How can a small protein grip a patch that mixes greasy tryptophan, leucine and phenylalanine side chains with charged lysine, arginine and glutamate? Covering the first kind is favorable, but burying the second without polar partners is costly. The patch belongs to a bacterial type-4 uracil-DNA glycosylase, and the binder is a 77-residue miniprotein.

Target: MGPVSTELQELRIEAESCTRCALSETRNKVVFGEGSSHADVMFVGEAPGKDEDLKGKPFVGAAGRLLGELLEEIALGRDEVYIANVLKCRPPGNRDPRPEEIDCCKGYLQQQLEIISPKVVVTLGNFATKLLLRTETGITRMRGRRYEWWRDTILIPTFHPAAALRGSSRLPDMRADFELIRLTLEETTDTSNEEDAPCPTQDPVQDKLFP

Starting binder: MRYAIIPYRDLSGREYELLVRRVRTPDGRTRLAVRRADDPPDSRFVLMSDNDLLWELFFRTPDSGISSVEELLDRIR

Every structure here, and every gain, loss or tie in binding, comes from computation rather than measurement. Residues numbered up to 77 are the binder's, and all higher numbers are the target's. Each step modifies the working design, the best so far.

Q: Val46, on the binder's fourth strand, touches the target's Val205 and Leu209, while Glu70, in its second helix, has no steady contact. Are Val46→Leu and Glu70→Gln worth keeping?

A: Yes, predicted binding improves, and both carry forward. Leu46 also reaches Lys208, while Gln70 makes no lasting contact. Longer reach may help, but neither replacement is tested alone.

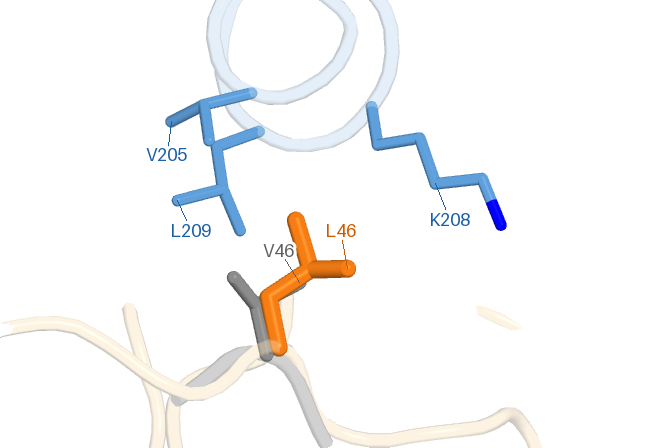
Val46→Leu beside Val205, Lys208 and Leu209, with the old side chain gray, the new one orange and target residues blue. Only one of the repeated predictions is pictured each time, with dashes for its possible hydrogen bonds; a bond that most other predictions lack is treated as absent in the text.

Q: In the first helix, Asn51 grazes Glu148, Trp149 and Trp150, and Trp55 rests against Leu132, Leu133, Arg134 and both tryptophans. Does Asn51→Arg with Trp55→Lys compromise binding?

A: Yes, severely, by prediction. No reliable pose emerges. Added positive charge near Arg134 and a greasy surface may be responsible.

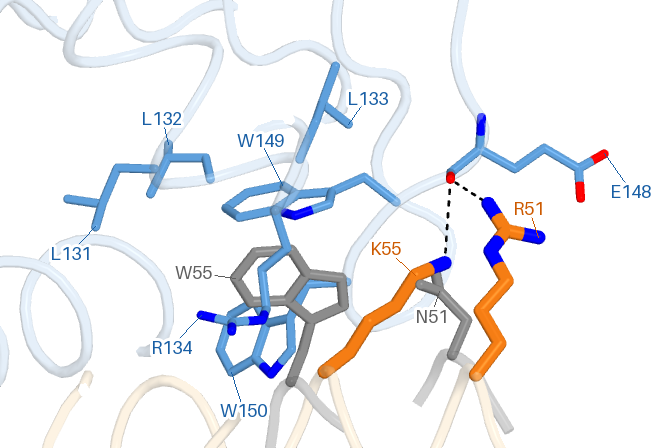
Trp55→Lys and Asn51→Arg near Leu132, Arg134, Trp149 and Trp150.

Q: Asp63, in the second helix, forms a salt bridge with Arg134 and a backbone hydrogen bond to Asp103. Does Asp63→Tyr move binding up, down or nowhere?

A: Up, in the model, and Tyr63 joins the working design. It keeps the backbone bond and lies against Pro99, Ile102 and Leu131, while Leu54 now meets Arg134. Covering that nonpolar patch apparently outweighs the salt bridge.

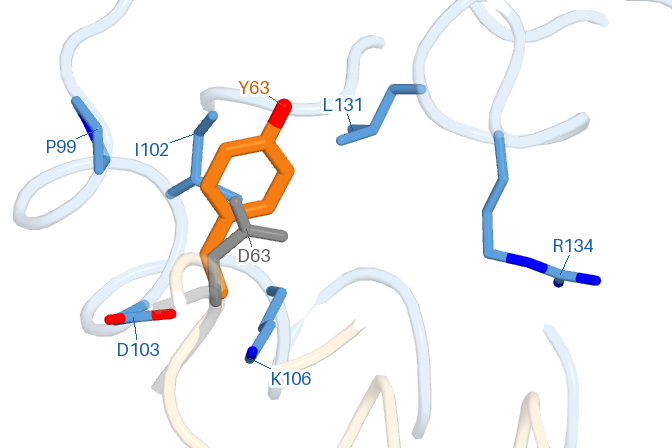
Asp63→Tyr among Pro99, Ile102, Leu131 and Arg134.

Q: Arg60, in the first helix, touches Phe210, hydrogen-bonds to Gln206 and sits near the like-charged Arg151. Does Arg60→Pro make the binder stick better?

A: No, predicted binding is far worse, without a trustworthy pose. Proline lacks a backbone NH and restricts the chain, so it probably distorts this helix.

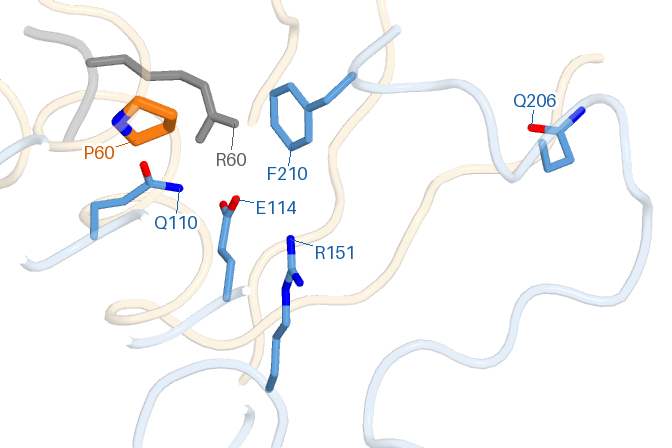
Arg60→Pro near Arg151, Gln206 and Phe210.

Q: On that helix, Asp52 hydrogen-bonds to the Arg151 backbone. Glu56 hydrogen-bonds to Trp150, pairs with Arg151, touches Val205 and Phe210, and lies near Glu114. Should Asp52→Ala and Glu56→Leu be adopted?

A: No, computed binding falls sharply. The pose shifts, with Ala52 skimming the tryptophans and Leu56 meeting Gln206 and Phe210. Arg29 and Arg31 gain salt bridges to Glu148, which seemingly cannot offset the lost polar bonds.

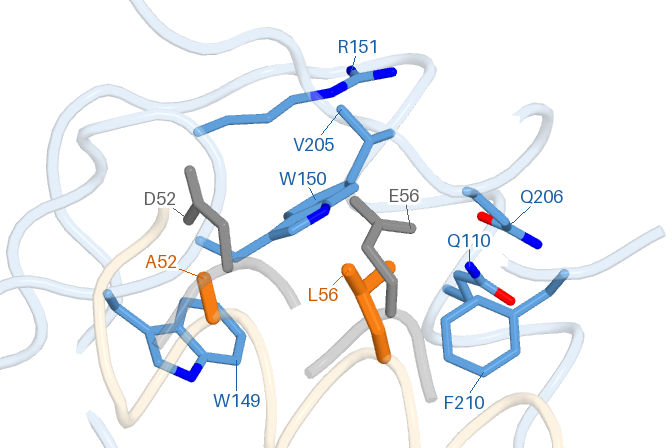
Glu56→Leu and Asp52→Ala near Trp149, Trp150, Arg151 and Phe210.

Q: Asp27 sits in a loop with no steady target contact. Does Asp27→Ile weaken binding?

A: Yes, it is predicted to. Ile27 finds no partner either, so the contacts leave the decline unexplained.

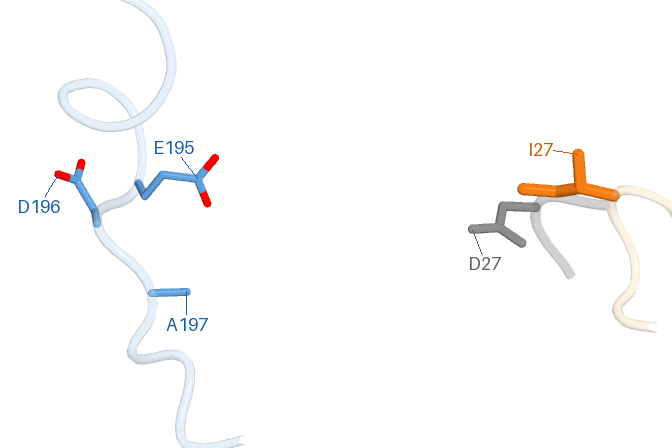
Asp27→Ile with Glu195, Asp196 and Ala197.

Q: Phe59, in the first helix, leans on Lys106, Gln110 and Trp150. Up, down or flat for Phe59→Thr?

A: Flat, by prediction, so Phe59 stays. The pose shifts, and Thr59 loses Trp150 but hydrogen-bonds to Gln110, while Asn51 bonds to Arg134. New polar contacts may compensate for the ring.

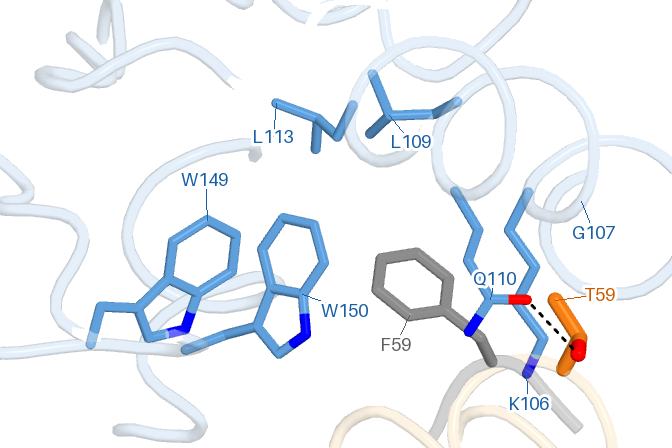
Phe59→Thr near Lys106, Gln110 and Trp150.

Q: Glu56 engages Trp150 and Arg151, and both it and Arg60 touch Phe210. Does combining Glu56→Leu with Arg60→Pro strengthen binding?

A: No, the model rates it far weaker and cannot place the binder with confidence. Proline alone already has that effect.

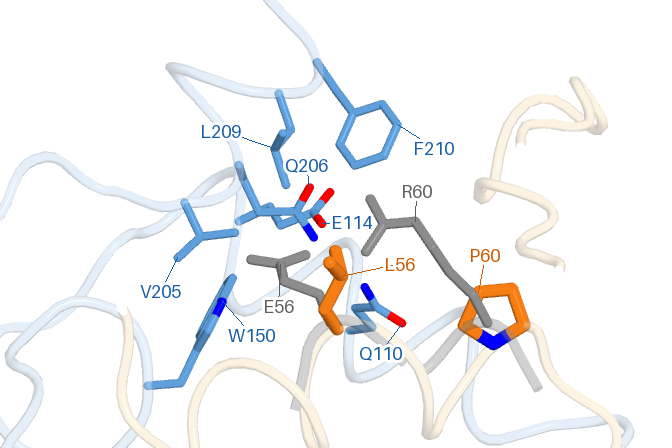
Glu56→Leu and Arg60→Pro near Trp150, Gln206 and Phe210.

Q: Tyr8, on the first strand, lies against Phe210. Would Tyr8→Phe be worth keeping?

A: No, predicted binding declines. Phe8 still touches Phe210, but Tyr16 loses Pro211. The hydroxyl may help position this region, though it has no steady bond to the target in the working design.

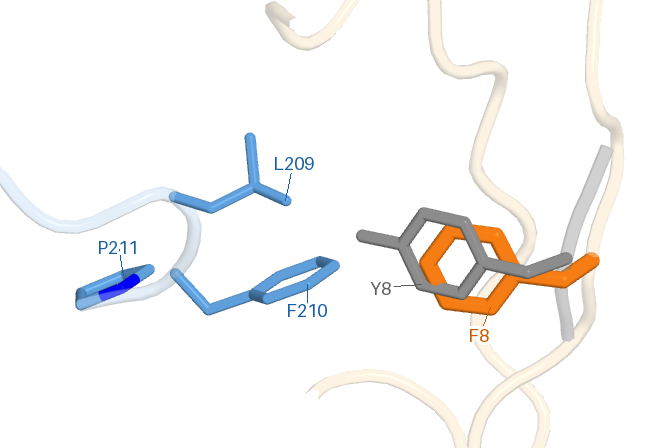
Tyr8→Phe beside Leu209, Phe210 and Pro211.

Q: Asn51 brushes Arg134, Glu148 and Trp149, while Glu56 bonds to Trp150 and Arg151. Does Asn51→Gln with Glu56→Leu compromise binding?

A: Yes, heavily, in the prediction. Gln51 settles on Trp149 and Leu56 on Gln206 and Phe210. Losing the glutamate's bonds is a likely cause, though Gln51 may contribute.

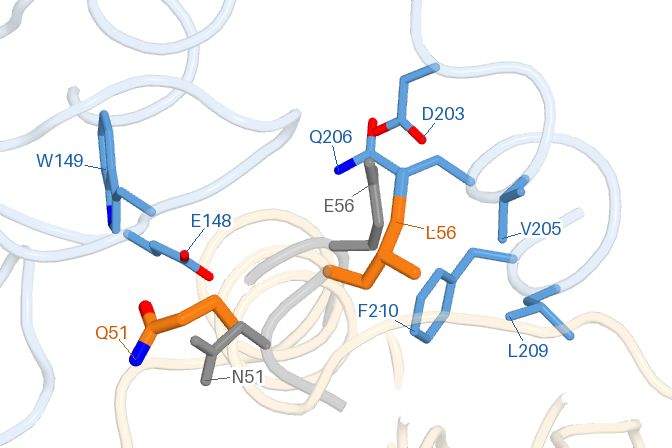
Glu56→Leu and Asn51→Gln near Trp149, Gln206 and Phe210.

Q: Phe58, in the first helix, covers Lys106 and Leu131, and its backbone hydrogen-bonds to Lys106. Which way does Phe58→His move binding?

A: Down, as computed. His58 retains only the backbone bond. Its smaller, more polar ring presumably suits leucine and the lysine's hydrocarbon stem less well.

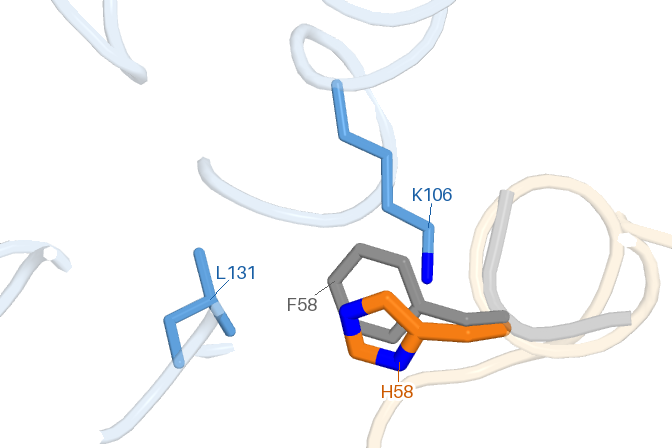
Phe58→His beside Lys106 and Leu131.

Q: Asn51 lightly contacts Trp149, and Arg60 reaches Gln206 and Phe210. Do Asn51→Gln and Arg60→Pro make the binder stick better?

A: No, predicted binding is much worse, with no dependable pose. Gln51 does not rescue the proline.

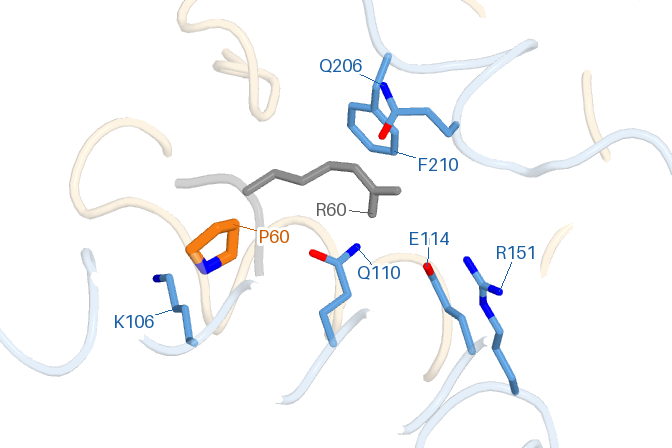
Arg60→Pro, overlaid on the earlier pose, near Arg151, Gln206 and Phe210.

Q: Leu18, on the second strand, just grazes Leu209, while Glu56 bonds to Trp150 and Arg151. Are Leu18→Lys and Glu56→Ile worth adopting?

A: No, modelled binding drops steeply and the pose becomes uncertain. Isoleucine cannot form the glutamate's bonds, and lysine brings charge toward a greasy segment, so either could be at fault.

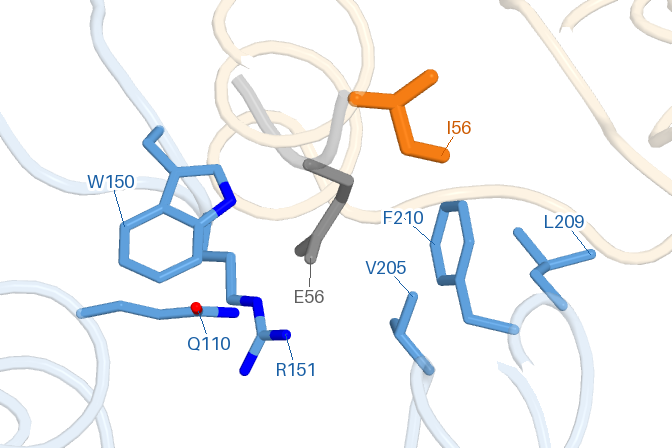
Glu56→Ile, overlaid on the earlier pose, near Trp150, Arg151 and Phe210.

Q: Asp52 bonds to the Arg151 backbone, and Trp55 spans Leu132, Arg134, Trp149 and Trp150. Does Asp52→Ala with Trp55→Ala compromise binding?

A: No, it is a predicted improvement, and both enter the working design. Ala55 touches the two tryptophans and Ala52 skims them. The pose shifts, Asn51 meets Trp149, and Arg29 and Arg31 pair with Glu148. Less bulk may let the helix seat better. Those salt bridges also accompanied Asp52→Ala with Glu56→Leu, so they alone guarantee nothing.

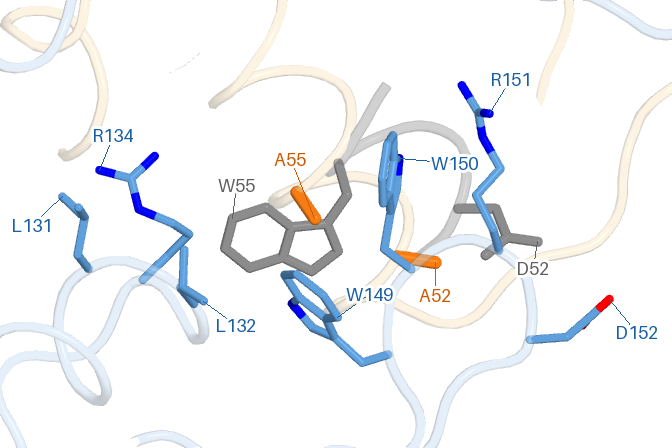
Trp55→Ala and Asp52→Ala near Arg134, Trp149, Trp150 and Arg151.

Q: Ile66, in the second helix, rests on Arg134. Up, down or flat for Ile66→Met?

A: Up, by prediction, and Met66 is kept. It touches the same arginine, while Arg60 loses hydrogen bonds to the Phe210 and Pro211 backbone. The contacts do not explain the gain, though flexible methionine may fit better.

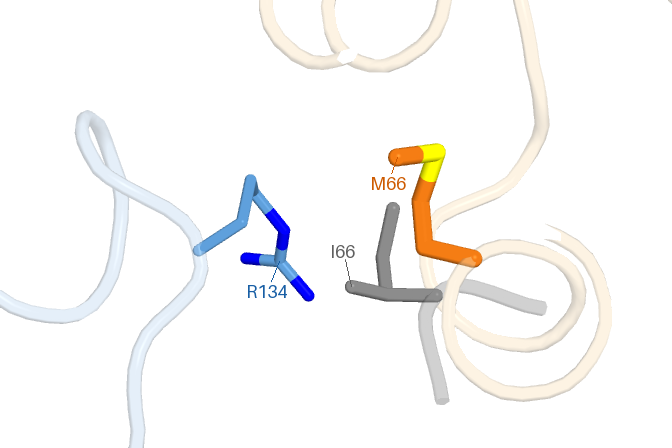
Ile66→Met beside Arg134.

Q: Glu56 still touches Trp150 and Phe210, hydrogen-bonds to Trp150 and pairs with Arg151. Does Glu56→Leu alone improve binding?

A: No, computed binding worsens. Leu56 keeps both aromatic neighbors but forms neither polar bond, which suggests that the carboxylate itself matters.

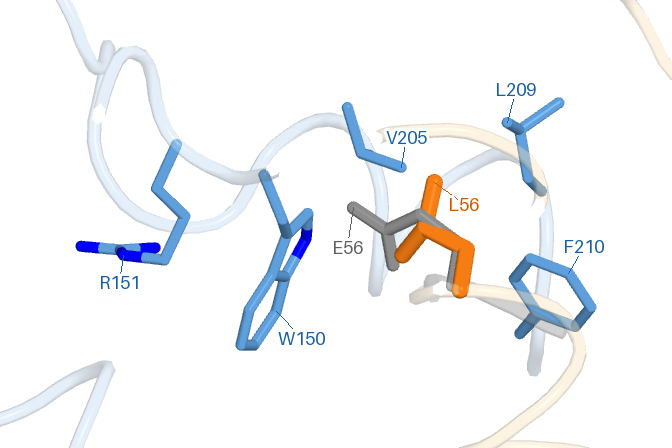
Glu56→Leu among Trp150, Arg151 and Phe210.

Q: Ala33, on the third strand, has no steady target contact. Is Ala33→Leu worth keeping?

A: Not especially; predicted binding barely changes, and Ala33 stays. Leu33 does not engage the target either, which probably explains the tie.

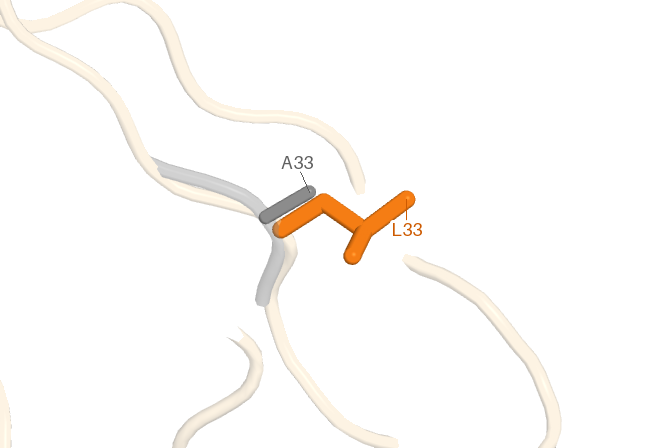
Ala33→Leu, with no target residue close enough to draw.

Q: Leu57 and Arg60, both in the first helix, touch Phe210. Does Leu57→Ile with Arg60→Pro compromise binding?

A: Yes, greatly, in the model. Neither new residue holds a target contact, and Phe58 loses Ile102. Proline is again the likely cause, leaving isoleucine's own effect unknown.

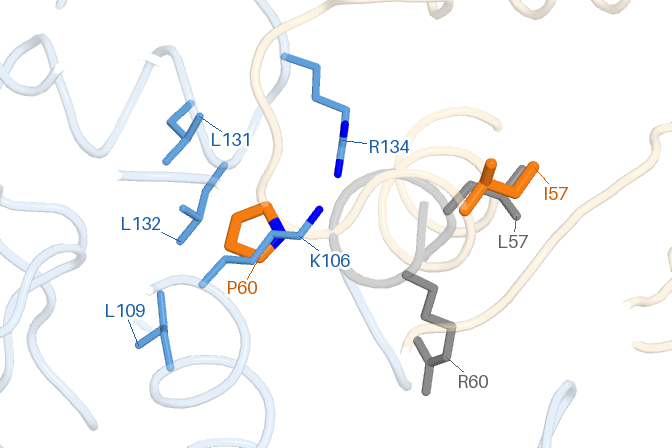
Arg60→Pro and Leu57→Ile, with the old binder overlaid on the new pose, shown with Lys106, Leu131 and Arg134.

The best design carries Val46→Leu, Asp52→Ala, Trp55→Ala, Asp63→Tyr, Ile66→Met and Glu70→Gln. It is predicted to bind far better than the start, with a confidently modelled interface in which Gln70 now hydrogen-bonds to Arg134.

Final binder: MRYAIIPYRDLSGREYELLVRRVRTPDGRTRLAVRRADDPPDSRFLLMSDNALLAELFFRTPYSGMSSVQELLDRIR

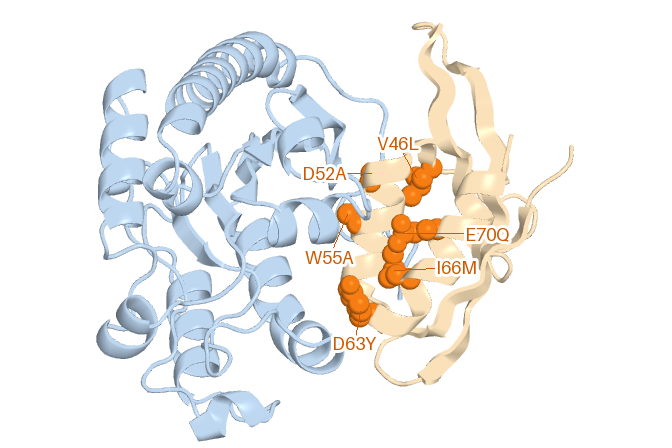
The final complex, with the target pale blue, the binder pale orange and the side chains changed from the start as orange spheres.

For this target, the predictions favor aromatic cover over Pro99, Ile102, Lys106 and Leu131, supplied by the binder's Tyr63 and Phe58. They favor glutamate at 56 to engage Trp150 and Arg151, methionine at 66 against Arg134, and tyrosine at 8 beside Phe210. Paired alanines at 52 and 55 suit the target's two tryptophans, in a pose where Arg29 and Arg31 reach Glu148. Leu46 and Leu57 provide nonpolar contact with Leu209 and Phe210, while position 59 tolerates phenylalanine or threonine.

The predictions argue against proline at 60, a purely nonpolar side chain at 56, histidine at 58, phenylalanine at 8, isoleucine at 27, and positive charges introduced together at 51 and 55.